# A nanobody against the ATP-binding subunit of a taurine transporter

An arginine projects from a helix into a largely nonpolar site on the target, the ATP-binding subunit of a taurine ABC transporter. Around it lie leucines, tyrosines and a methionine, with a short strand and several loops offering polar groups.

Target sequence: MSDEPLIEYREVGRRFSSRAGVVTACEQVNLTVRAGEFLAVVGPSGCGKSTLLNMAAGLLAPTSGQVFYRGAPVPIPNTDVGYLTQRDTLLPWRTVEDNVAMALELRGQSRAQRHKVAHAWLARIGLAGFEKSYPAQLSGGMRRRACLARTLAYEPETILMDEPFGALDAQLRLVMHDELLKLWTGTRKTMVFVTHDLAEALTLADRVAVFSARPGRIKAIETVDLPRPRDVFRIRFDPQFGALHDRLWSYLEASVRGDVMVN

Starting nanobody: QVQLVESGGGLVQAGGSLRLSCAASGYTRLIFVMGWYRQAPGKERELVAGIILSDGDTYYADSVKGRFTISRDNAKNTVYLQMNSLKPEDTAVYYCAAQLHPLLSILYWGQGTQVTVSS

A model of the two together, with the target as the first chain:
């Protein structure tokens, strides 16, 4: 991994105003993400995890501090990132292949070439034979695969993921973890992955950043020194995994208890 | 960055018509799809109509086909929803939404405009 950060949050804070008053989502956040790194972000609900992703994507400006991408202010929007959320945003009147092909419009390829690339990505993500299907004809897991293919077909430098598998049952989630790691290993793209699931974070990431309760601050950053390739289906039985999980949980438990008592 | 402002909502009797407008401003050159969603009390937000800005291809939910028409004015970065033959079941807050390259999983939303159809 490069020593120079690809993404840098420097003394970042964000506040939101409403009729009910001012809410501080995060404050004094200092965090770097290296090129080719898989960083997971965990923390209590409302602690500013999604806010950080939105800043890296150029969708939201910090109220204080600065966010840098490749050493410069984040572009608005940042066209070097792909962004996958839990929400299904496939166009329901277009086939899965058409949906994936639309991701390539910015790359200046012909319509025929975009569809050829989309077709190949669908095969790679396990949707061969469903190219002409519409989103309503797919299962929830298949739609998640299609959304992932659309994101990856753009070939972004950085992939931002905001609880992308949160709606899936546990077994399907493990399958998706395995698929994501296979795809990531081949490309070593930079990944920032927001989740509330500690096992998910430890299974996937090189490092886990733990946020406090709102206002969110970096409470800890843990290196996940479990060897790669990781066996998604068996990694949780590794004693080192258990020790890391206990350590992450201790940070979160203290934060949750503190938030309840302070508020 | 991208802002969507709806207008044209209001109170109308069943069988009447309304025309909604959604003006996009800010970083609009990457918008590839705009659409209208609606949310009735106690229900989830649902897609009602959509239009792909490059070729004018349109979509309508079955519940509004033949009654609603989406159109665009690309020079003004504006889409319209002409709503005819309104029914009490069409009562909802109507939201404009946009999707931009390359952040296709993100929907940008307007503030919403209330449409109320009295019987």
């Amino acid at each position: 991994m490069s020593d120079e950060p690809l993404i840098e949050y420097r003394e970042v804070g964000r506040r939101f105003s409403s009729r009910a008053g001012v809410v501080t989502a995060c404050e004094q956040v200092n965090l770097t993400v290296r090129a080719g790194e898989f960083l997971a972000v965990v923390g209590p609900s409302g602690c500013g995890k999604s806010t950080l992703l939105n800043m890296a994507a150029g969708l939201l400006a910090p109220t204080s501090g600065q966010v840098f991408y490749r050493g410069a202010p984040v572009p608005i929007p940042n066209t070097d990132v792909g962004y996958l959320t839990q929400r299904d945003t496939l166009l329901p009147w277009r086939t899965v292949e058409d949906n994936v092909a639309m991701a390539l419009e910015l790359r200046g390829q012909s319509r025929a070439q975009r569809h050829k690339v989309a077709h190949a990505w669908l095969a790679r993500i396990g949707l061969a034979g469903f190219e002409k299907s519409y989103p309503a004809q797919l299962s929830g897991g298949m739609r998640r695969r299609a959304c992932l293919a659309r994101t990856l077909a753009y070939e972004p430098e950085t992939i931002l993921m905001d609880e992308p598998f949160g709606a899936l049952d546990a077994q399907l989630r493990l399958v998706m973890h395995d698929e994501l790691l296979k795809l990531w290993t081949g490309t070593r793209k930079t990944m920032v992955f927001v989740t509330h699931d500690l096992a998910e974070a430890l299974t996937l990431a090189d490092r886990v950043a733990v946020f406090s309760a709102r206002p969110g601050r970096i409470k800890a950053i843990e290196t996940v020194d479990l060897p790669r390739p990781r066996d998604v289906f068996r990694i949780r039985f590794d004693p080192q995994f258990g020790a890391l999980h206990d350590r992450l949980w201790s940070y979160l438990e203290a934060s949750v208890r503190g938030d309840v008592m302070v508020n | 960055q991208v802002q969507l402002v709806e207008s044209g909502g209001g109170l109308v009797q069943a069988g009447g018509s309304l025309r909604l407008s959604c003006a996009a401003s800010g970083y609009t050159r990457l918008i590839f799809v705009m659409g209208w969603y609606r949310q009735a009390p106690g229900k989830e937000r649902e897609l009602v109509a959509g239009i792909i800005l490059s070729d004018g291809d349109t979509y309508y939910a079955d519940s509004v086909k033949g009654r609603f028409t989406i159109s665009r004015d690309n020079a003004k970065n504006t889409v319209y929803l002409q709503m005819n033959s309104l029914k009490p079941e069409d009562t909802a807050v109507y939201y404009c939404a946009a999707q931009l390259h390359p952040l296709l999983s993100i929907l940008y939303w307007g503030q919403g405009t209330q449409v109320t159809v009295s019987s």

That arginine is target Arg150. The starting binder placed its third complementarity-determining region (CDR3) against it, while CDR1 and CDR2 covered the flanks. Residues are numbered sequentially along each chain, without an antibody numbering scheme.

All complexes were modeled and all binding outcomes predicted, with nothing measured. Each trial mutated the best binder so far, called the parent.

## CDR3 and the center of the site

Trial 1 combined Asp57Asn, Ser105Glu and Tyr108Phe. Binder Asp57 had hydrogen-bonded to target Trp93 and formed a salt bridge with Arg94. Ser105 had bonded to the backbone of target Tyr83, and Tyr108 had rested on target Leu59. Predicted affinity decreased relative to the parent. Glu105 reached target Arg150, but Asn57 lost the salt bridge and the binder shifted, breaking the bond from its Gln99 to target Thr89. These losses may have outweighed the new ion pair.

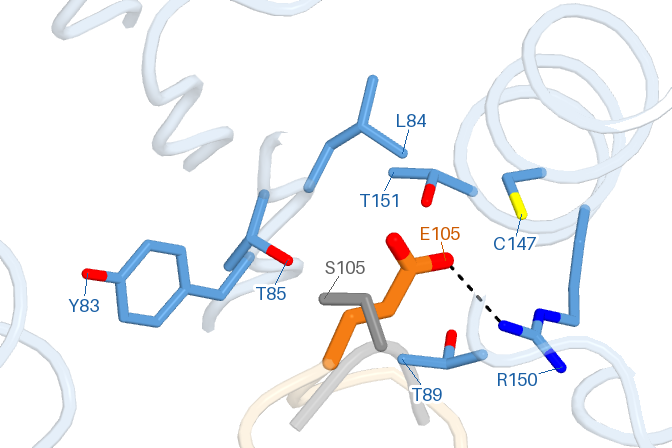
Ser105Glu, with the old side chain in gray, the new in orange, and target residues including Tyr83, Thr85 and Arg150 in blue. In every panel, a dashed line is a polar contact in that particular model; the discussion ignores those that don't recur across predictions.

Trial 2 introduced Leu30Tyr, Val33Phe and Pro102Met. Leu30 had touched target Leu106, Val33 target Leu91, and Pro102 target Thr79 and Tyr154. With these mutations, predicted binding weakened greatly. All three positions changed partners as the binder moved, and its Leu104 lost a backbone hydrogen bond to target Thr89. The larger side chains probably could not all fit the original arrangement.

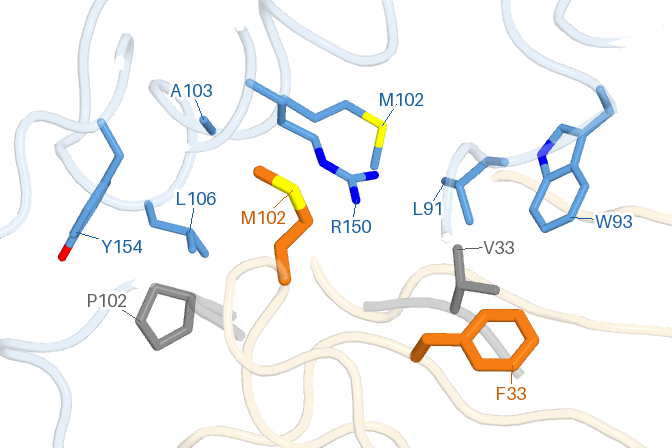
Pro102Met and Val33Phe near target Leu91, Trp93, Met102 and Arg150.

Trial 3 made Pro102Arg, Leu104Pro and Ser105Asp. Pro102 had lain against target Thr79 and Tyr154, Leu104 had contacted target Met102, Ala103, Arg150 and Thr89, and Ser105 had bonded to target Tyr83. The modeled complex appeared more stable, and this variant became the parent.

Asp105 formed a salt bridge with target Arg150 and hydrogen bonds with Thr85 and Thr89. Arg102 added a bond to the backbone of target Ala103, despite the nearby positive charge of target Arg107, and Pro104 kept the backbone bond to target Thr89. Aspartate may fit this polar pocket more easily than the longer glutamate, although neither was tested alone.

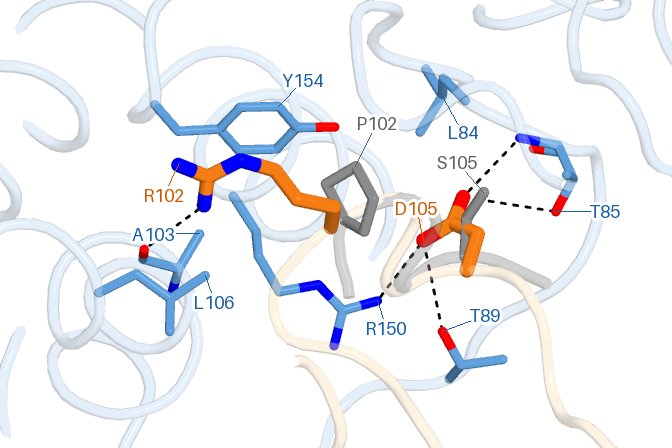
Ser105Asp and Pro102Arg among target Thr85, Thr89, Ala103, Arg150 and Tyr154.

## The flanks and target Glu105

Trial 4 tested Tyr27His, Gly50Gln and Ser54Lys. Tyr27 had engaged target Ile76 and Pro77, Gly50 had grazed target Trp93, and Ser54 had hydrogen-bonded to target Glu105. The predicted effect on binding was strongly detrimental. His27 preserved the tyrosine's contacts, but Lys54 hardly reached Glu105. Gln50 settled against Trp93 while binder Val33 and Leu47 lost it, suggesting that the added side chain crowded its neighbors.

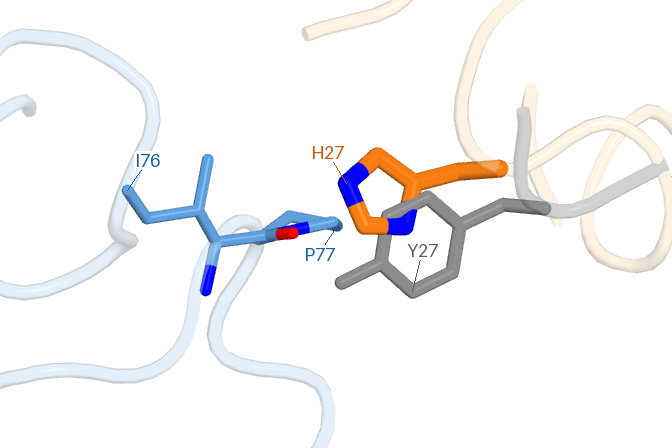
Tyr27His beside target Ile76 and Pro77.

Trial 5 brought together His101Lys, Leu103Phe and Tyr108Phe. His101 had touched target Glu105 and Leu106, Leu103 had met target Pro77, Val81 and Tyr154, and Tyr108 had skimmed target Leu59 and Pro77. The mutations left the nanobody a weaker predicted binder. Lys101 paired with Glu105, Phe103 spread over more nonpolar surface, and Phe108 met Leu59. Binder Phe32 and Ser54 both lost Glu105, however, so the new contacts may have come at the expense of better ones.

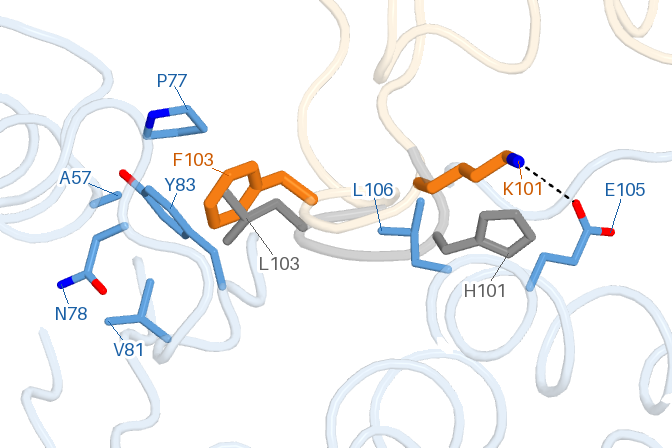
Leu103Phe and His101Lys with target Pro77, Val81, Tyr83, Glu105 and Leu106.

Trial 6 combined Phe32Leu, Asp55Glu and Arg102Met. Phe32 had covered target Leu91, Met102 and Glu105, Asp55 had paired with target Arg94, and Arg102 had bonded to target Ala103. Computed affinity fell steeply. Glu55 added salt bridges to target Arg111 and Arg114 but approached the negative Glu105. Leu32 lost Leu91, and the new methionine could not replace the arginine's hydrogen bond. The extra ion pairs apparently did not compensate.

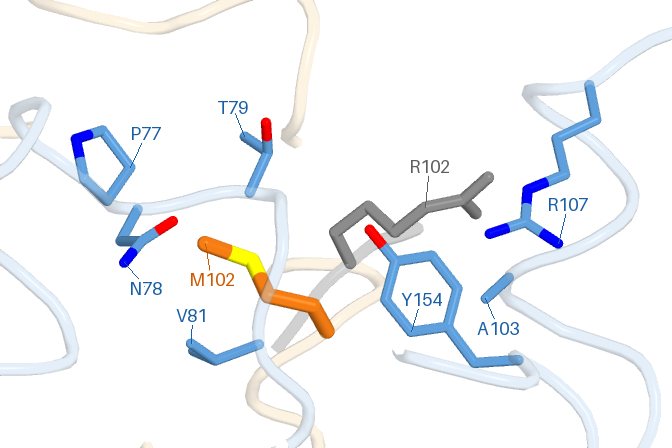
Arg102Met near target Thr79, Ala103, Arg107 and Tyr154.

## The tip of CDR3 and the edge of CDR1

Trial 7 introduced Arg102Pro, Pro104Phe and Ile106Val. Arg102 had spanned target Thr79, Ala103 and Tyr154, Pro104 had met target Thr89, Met102 and Arg150, and Ile106 had touched target Leu59 and Tyr83. Predicted affinity decreased sharply. The binder repositioned, with Pro102 now against target Arg150 and Phe104 across the site near target Leu59 and Pro77. The loop seemed to have slipped out of register.

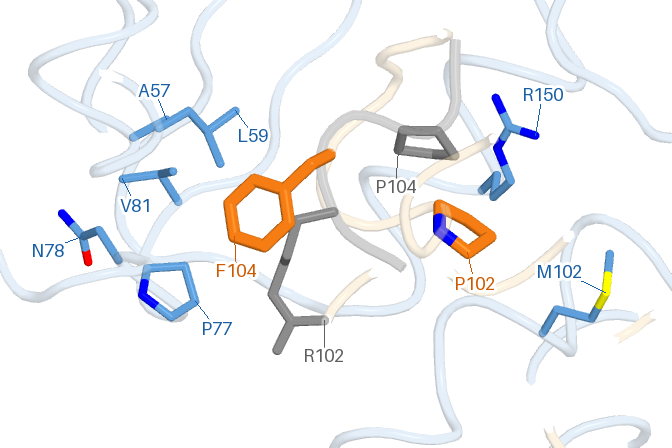
Pro104Phe and Arg102Pro near target Leu59, Pro77, Met102 and Arg150, with the parent superimposed on the new pose.

Trial 8 made only Arg102Thr, replacing the side chain that had lain along target Thr79 and Tyr154 and bonded to Ala103. With threonine, modeled binding weakened. Only the Tyr154 contact survived, and binder Leu103 lost target Val81. Arginine's reach and hydrogen bonding therefore seemed worth more than any repulsion from target Arg107.

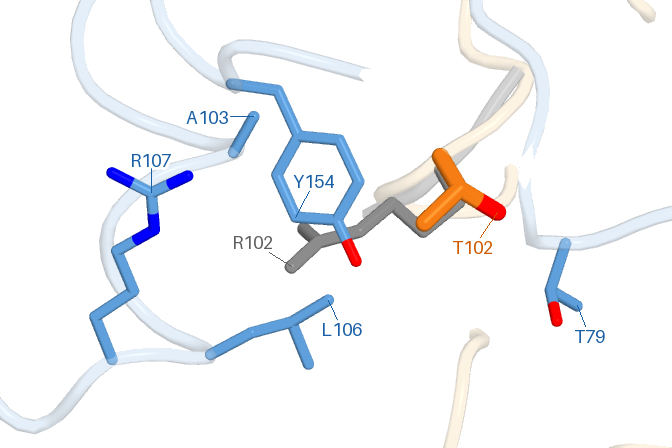
Arg102Thr with target Thr79, Ala103, Arg107 and Tyr154.

Trial 9 reversed a charge with Arg29Asp, at a position that had only brushed target Leu106. The modeled complex appeared about as stable as that of the parent, which was retained. Asp29 remained just as peripheral, which probably explains why its charge mattered little.

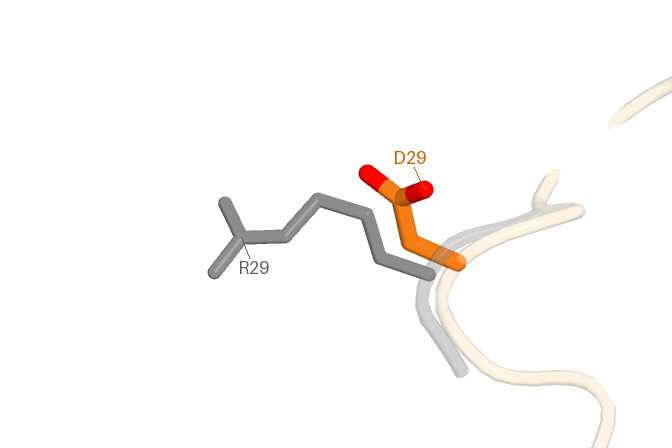
Arg29Asp, with no target residue near enough to be drawn.

Trial 10 combined Arg102Pro, Pro104Leu and Ile106Val, restoring two starting residues. In the parent, these positions had contacted target Tyr154, Arg150 and Leu59, respectively, among others. The computed effect on binding was severely detrimental. The binder shifted, Leu104 moved to target Pro77, and Pro102 lay against target Met102, Ala103 and Leu106. Once Asp105 was present, the loop may have depended on Arg102, Pro104 or both to stay seated.

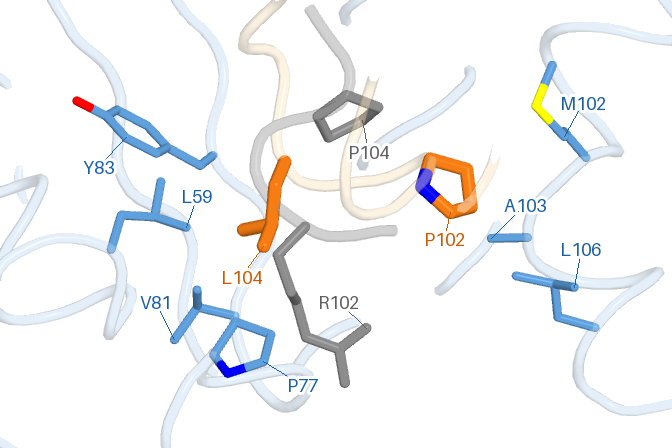
Arg102Pro and Pro104Leu near target Pro77, Met102, Ala103 and Leu106, with the parent superimposed on the new pose.

## The helix face and the target's Pro77 loop

Trial 11 tested His101Ser, where the histidine had leaned on target Glu105 and Leu106. The mutation left the nanobody a stronger predicted binder and was carried forward. Ser101 lay against target Ala103 and Leu106, binder Phe32 also reached Leu106, and binder Arg102 moved its hydrogen bond to the backbone of target Thr79. A smaller side chain probably let the loops settle against the helix, even though binder Ser54 lost its bond to Glu105.

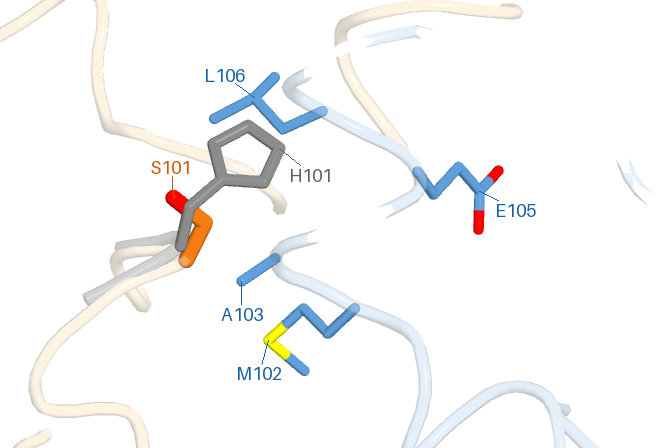
His101Ser beside target Met102, Ala103, Glu105 and Leu106.

Trial 12 made Tyr27Leu, Arg102Met and Tyr108Arg. Tyr27 and Arg102 had bonded to the target backbone at Ile76 and Thr79, respectively, while Tyr108 had skimmed target Leu59 and Pro77. Expected affinity fell far below the parent's. Leu27 and the new methionine kept some packing, and Arg108 scarcely met the target. Both backbone hydrogen bonds disappeared, a plausible source of the loss.

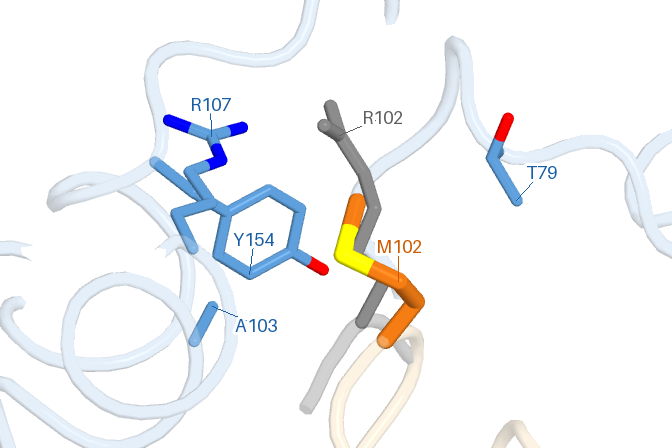
Arg102Met among target Thr79, Ala103, Arg107 and Tyr154.

Trial 13 introduced Leu100His at a position in only glancing contact with target Pro77 and Met102. Predicted affinity decreased. His100 was equally marginal, so its own contacts did not explain the result. Binder Leu103 and Pro104 lost contacts with target Tyr154, hinting at an indirect effect on loop shape.

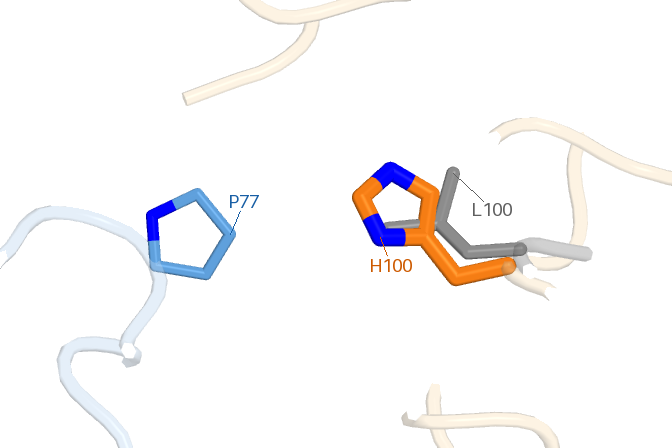
Leu100His near target Pro77.

## The nonpolar patches at target Leu59 and Leu106

Trial 14 combined Arg29Asp, Ser54Arg and Tyr108Phe. Arg29 had grazed target Leu106, Ser54 had no lasting partner, and Tyr108 had lightly met target Leu59 and Pro77. With these mutations, predicted binding improved, and all three passed into the parent.

Arg54 lay along target Leu106 and bonded to its backbone, while Phe108 settled onto Leu59 and Pro77, nonpolar partners suited to a ring without a hydroxyl. Arg29Asp had been neutral alone, making the other two the likelier contributors. Their shares were unresolved, and Tyr108Phe had also appeared in two unfavorable combinations.

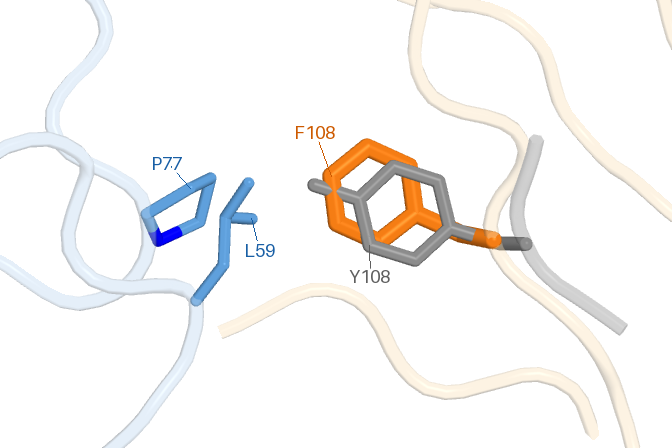
Tyr108Phe beside target Leu59 and Pro77.

Trial 15 tested Ser101Leu, Arg102Val and Leu107Asn. Ser101 had touched target Ala103 and Leu106, Arg102 had bonded to target Thr79, and Leu107 had rested on target Thr89. The modeled complex appeared much less stable. Leu101 added contact with target Met102, but Val102 lost the hydrogen bond and Asn107 nearly left Thr89. Binder Phe32 and Arg54 also lost interactions with target Leu106, perhaps because bulk had returned to position 101.

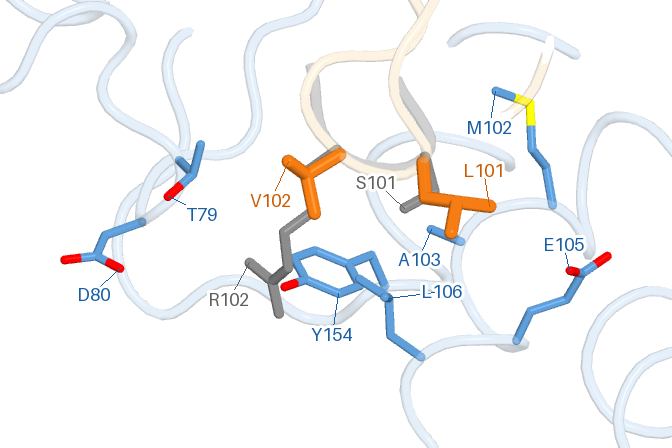
Ser101Leu and Arg102Val with target Thr79, Met102, Ala103, Leu106 and Tyr154.

Trial 16 isolated Ile106Val, shortening a side chain that had touched target Leu59 and Tyr83. Predicted affinity stayed roughly level, and the parent was kept. Val106 lost Tyr83 but retained Leu59, which apparently sufficed. This suggested that the losses in trials 7 and 10 arose mainly at binder positions 102 and 104.

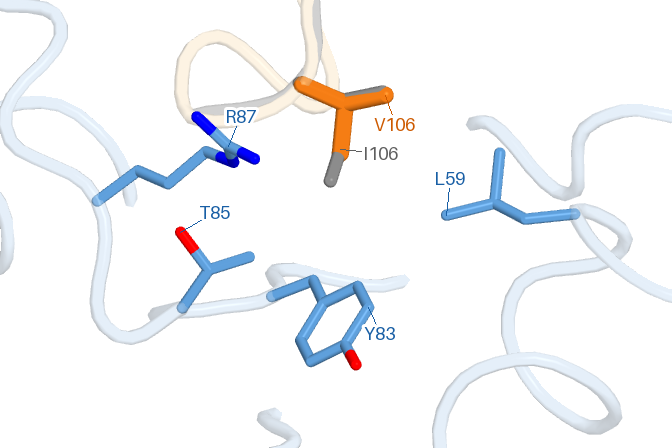
Ile106Val near target Leu59, Tyr83, Thr85 and Arg87.

## The interface as a whole

The best design came from trial 14 and was predicted to bind far better than the start, with a confidently modeled interface. It carried Arg29Asp, Ser54Arg, His101Ser, Pro102Arg, Leu104Pro, Ser105Asp and Tyr108Phe.

Final sequence: QVQLVESGGGLVQAGGSLRLSCAASGYTDLIFVMGWYRQAPGKERELVAGIILRDGDTYYADSVKGRFTISRDNAKNTVYLQMNSLKPEDTAVYYCAAQLSRLPDILFWGQGTQVTVSS

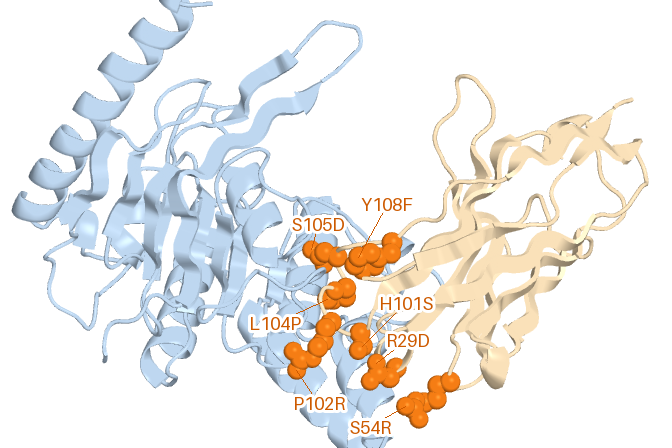
The final complex, with the target in pale blue, the binder in pale orange, and side chains that differ from the start as orange spheres.

The predictions favored an interface carried by CDR3. Single mutations supported a small serine at binder position 101, a long, hydrogen-bonding arginine at 102, and leucine over histidine at 100. Combined mutations pointed to proline at 104 and a short carboxylate at 105, facing target Arg150 and Thr85.

Around this core, the favored binder kept nonpolar side chains at 103 and 106 to 108, aromatic rings at 27 and 32, and an arginine at 54 that reached the target backbone. Position 29 tolerated either charge, and 106 tolerated valine. The predictions disfavored replacing Arg102, along with combinations that added bulk at 33, 50, 101 or 104. Extra salt bridges did not rescue variants that gave up established packing and hydrogen bonds, and every variant that shifted the binder's pose was predicted to bind more weakly.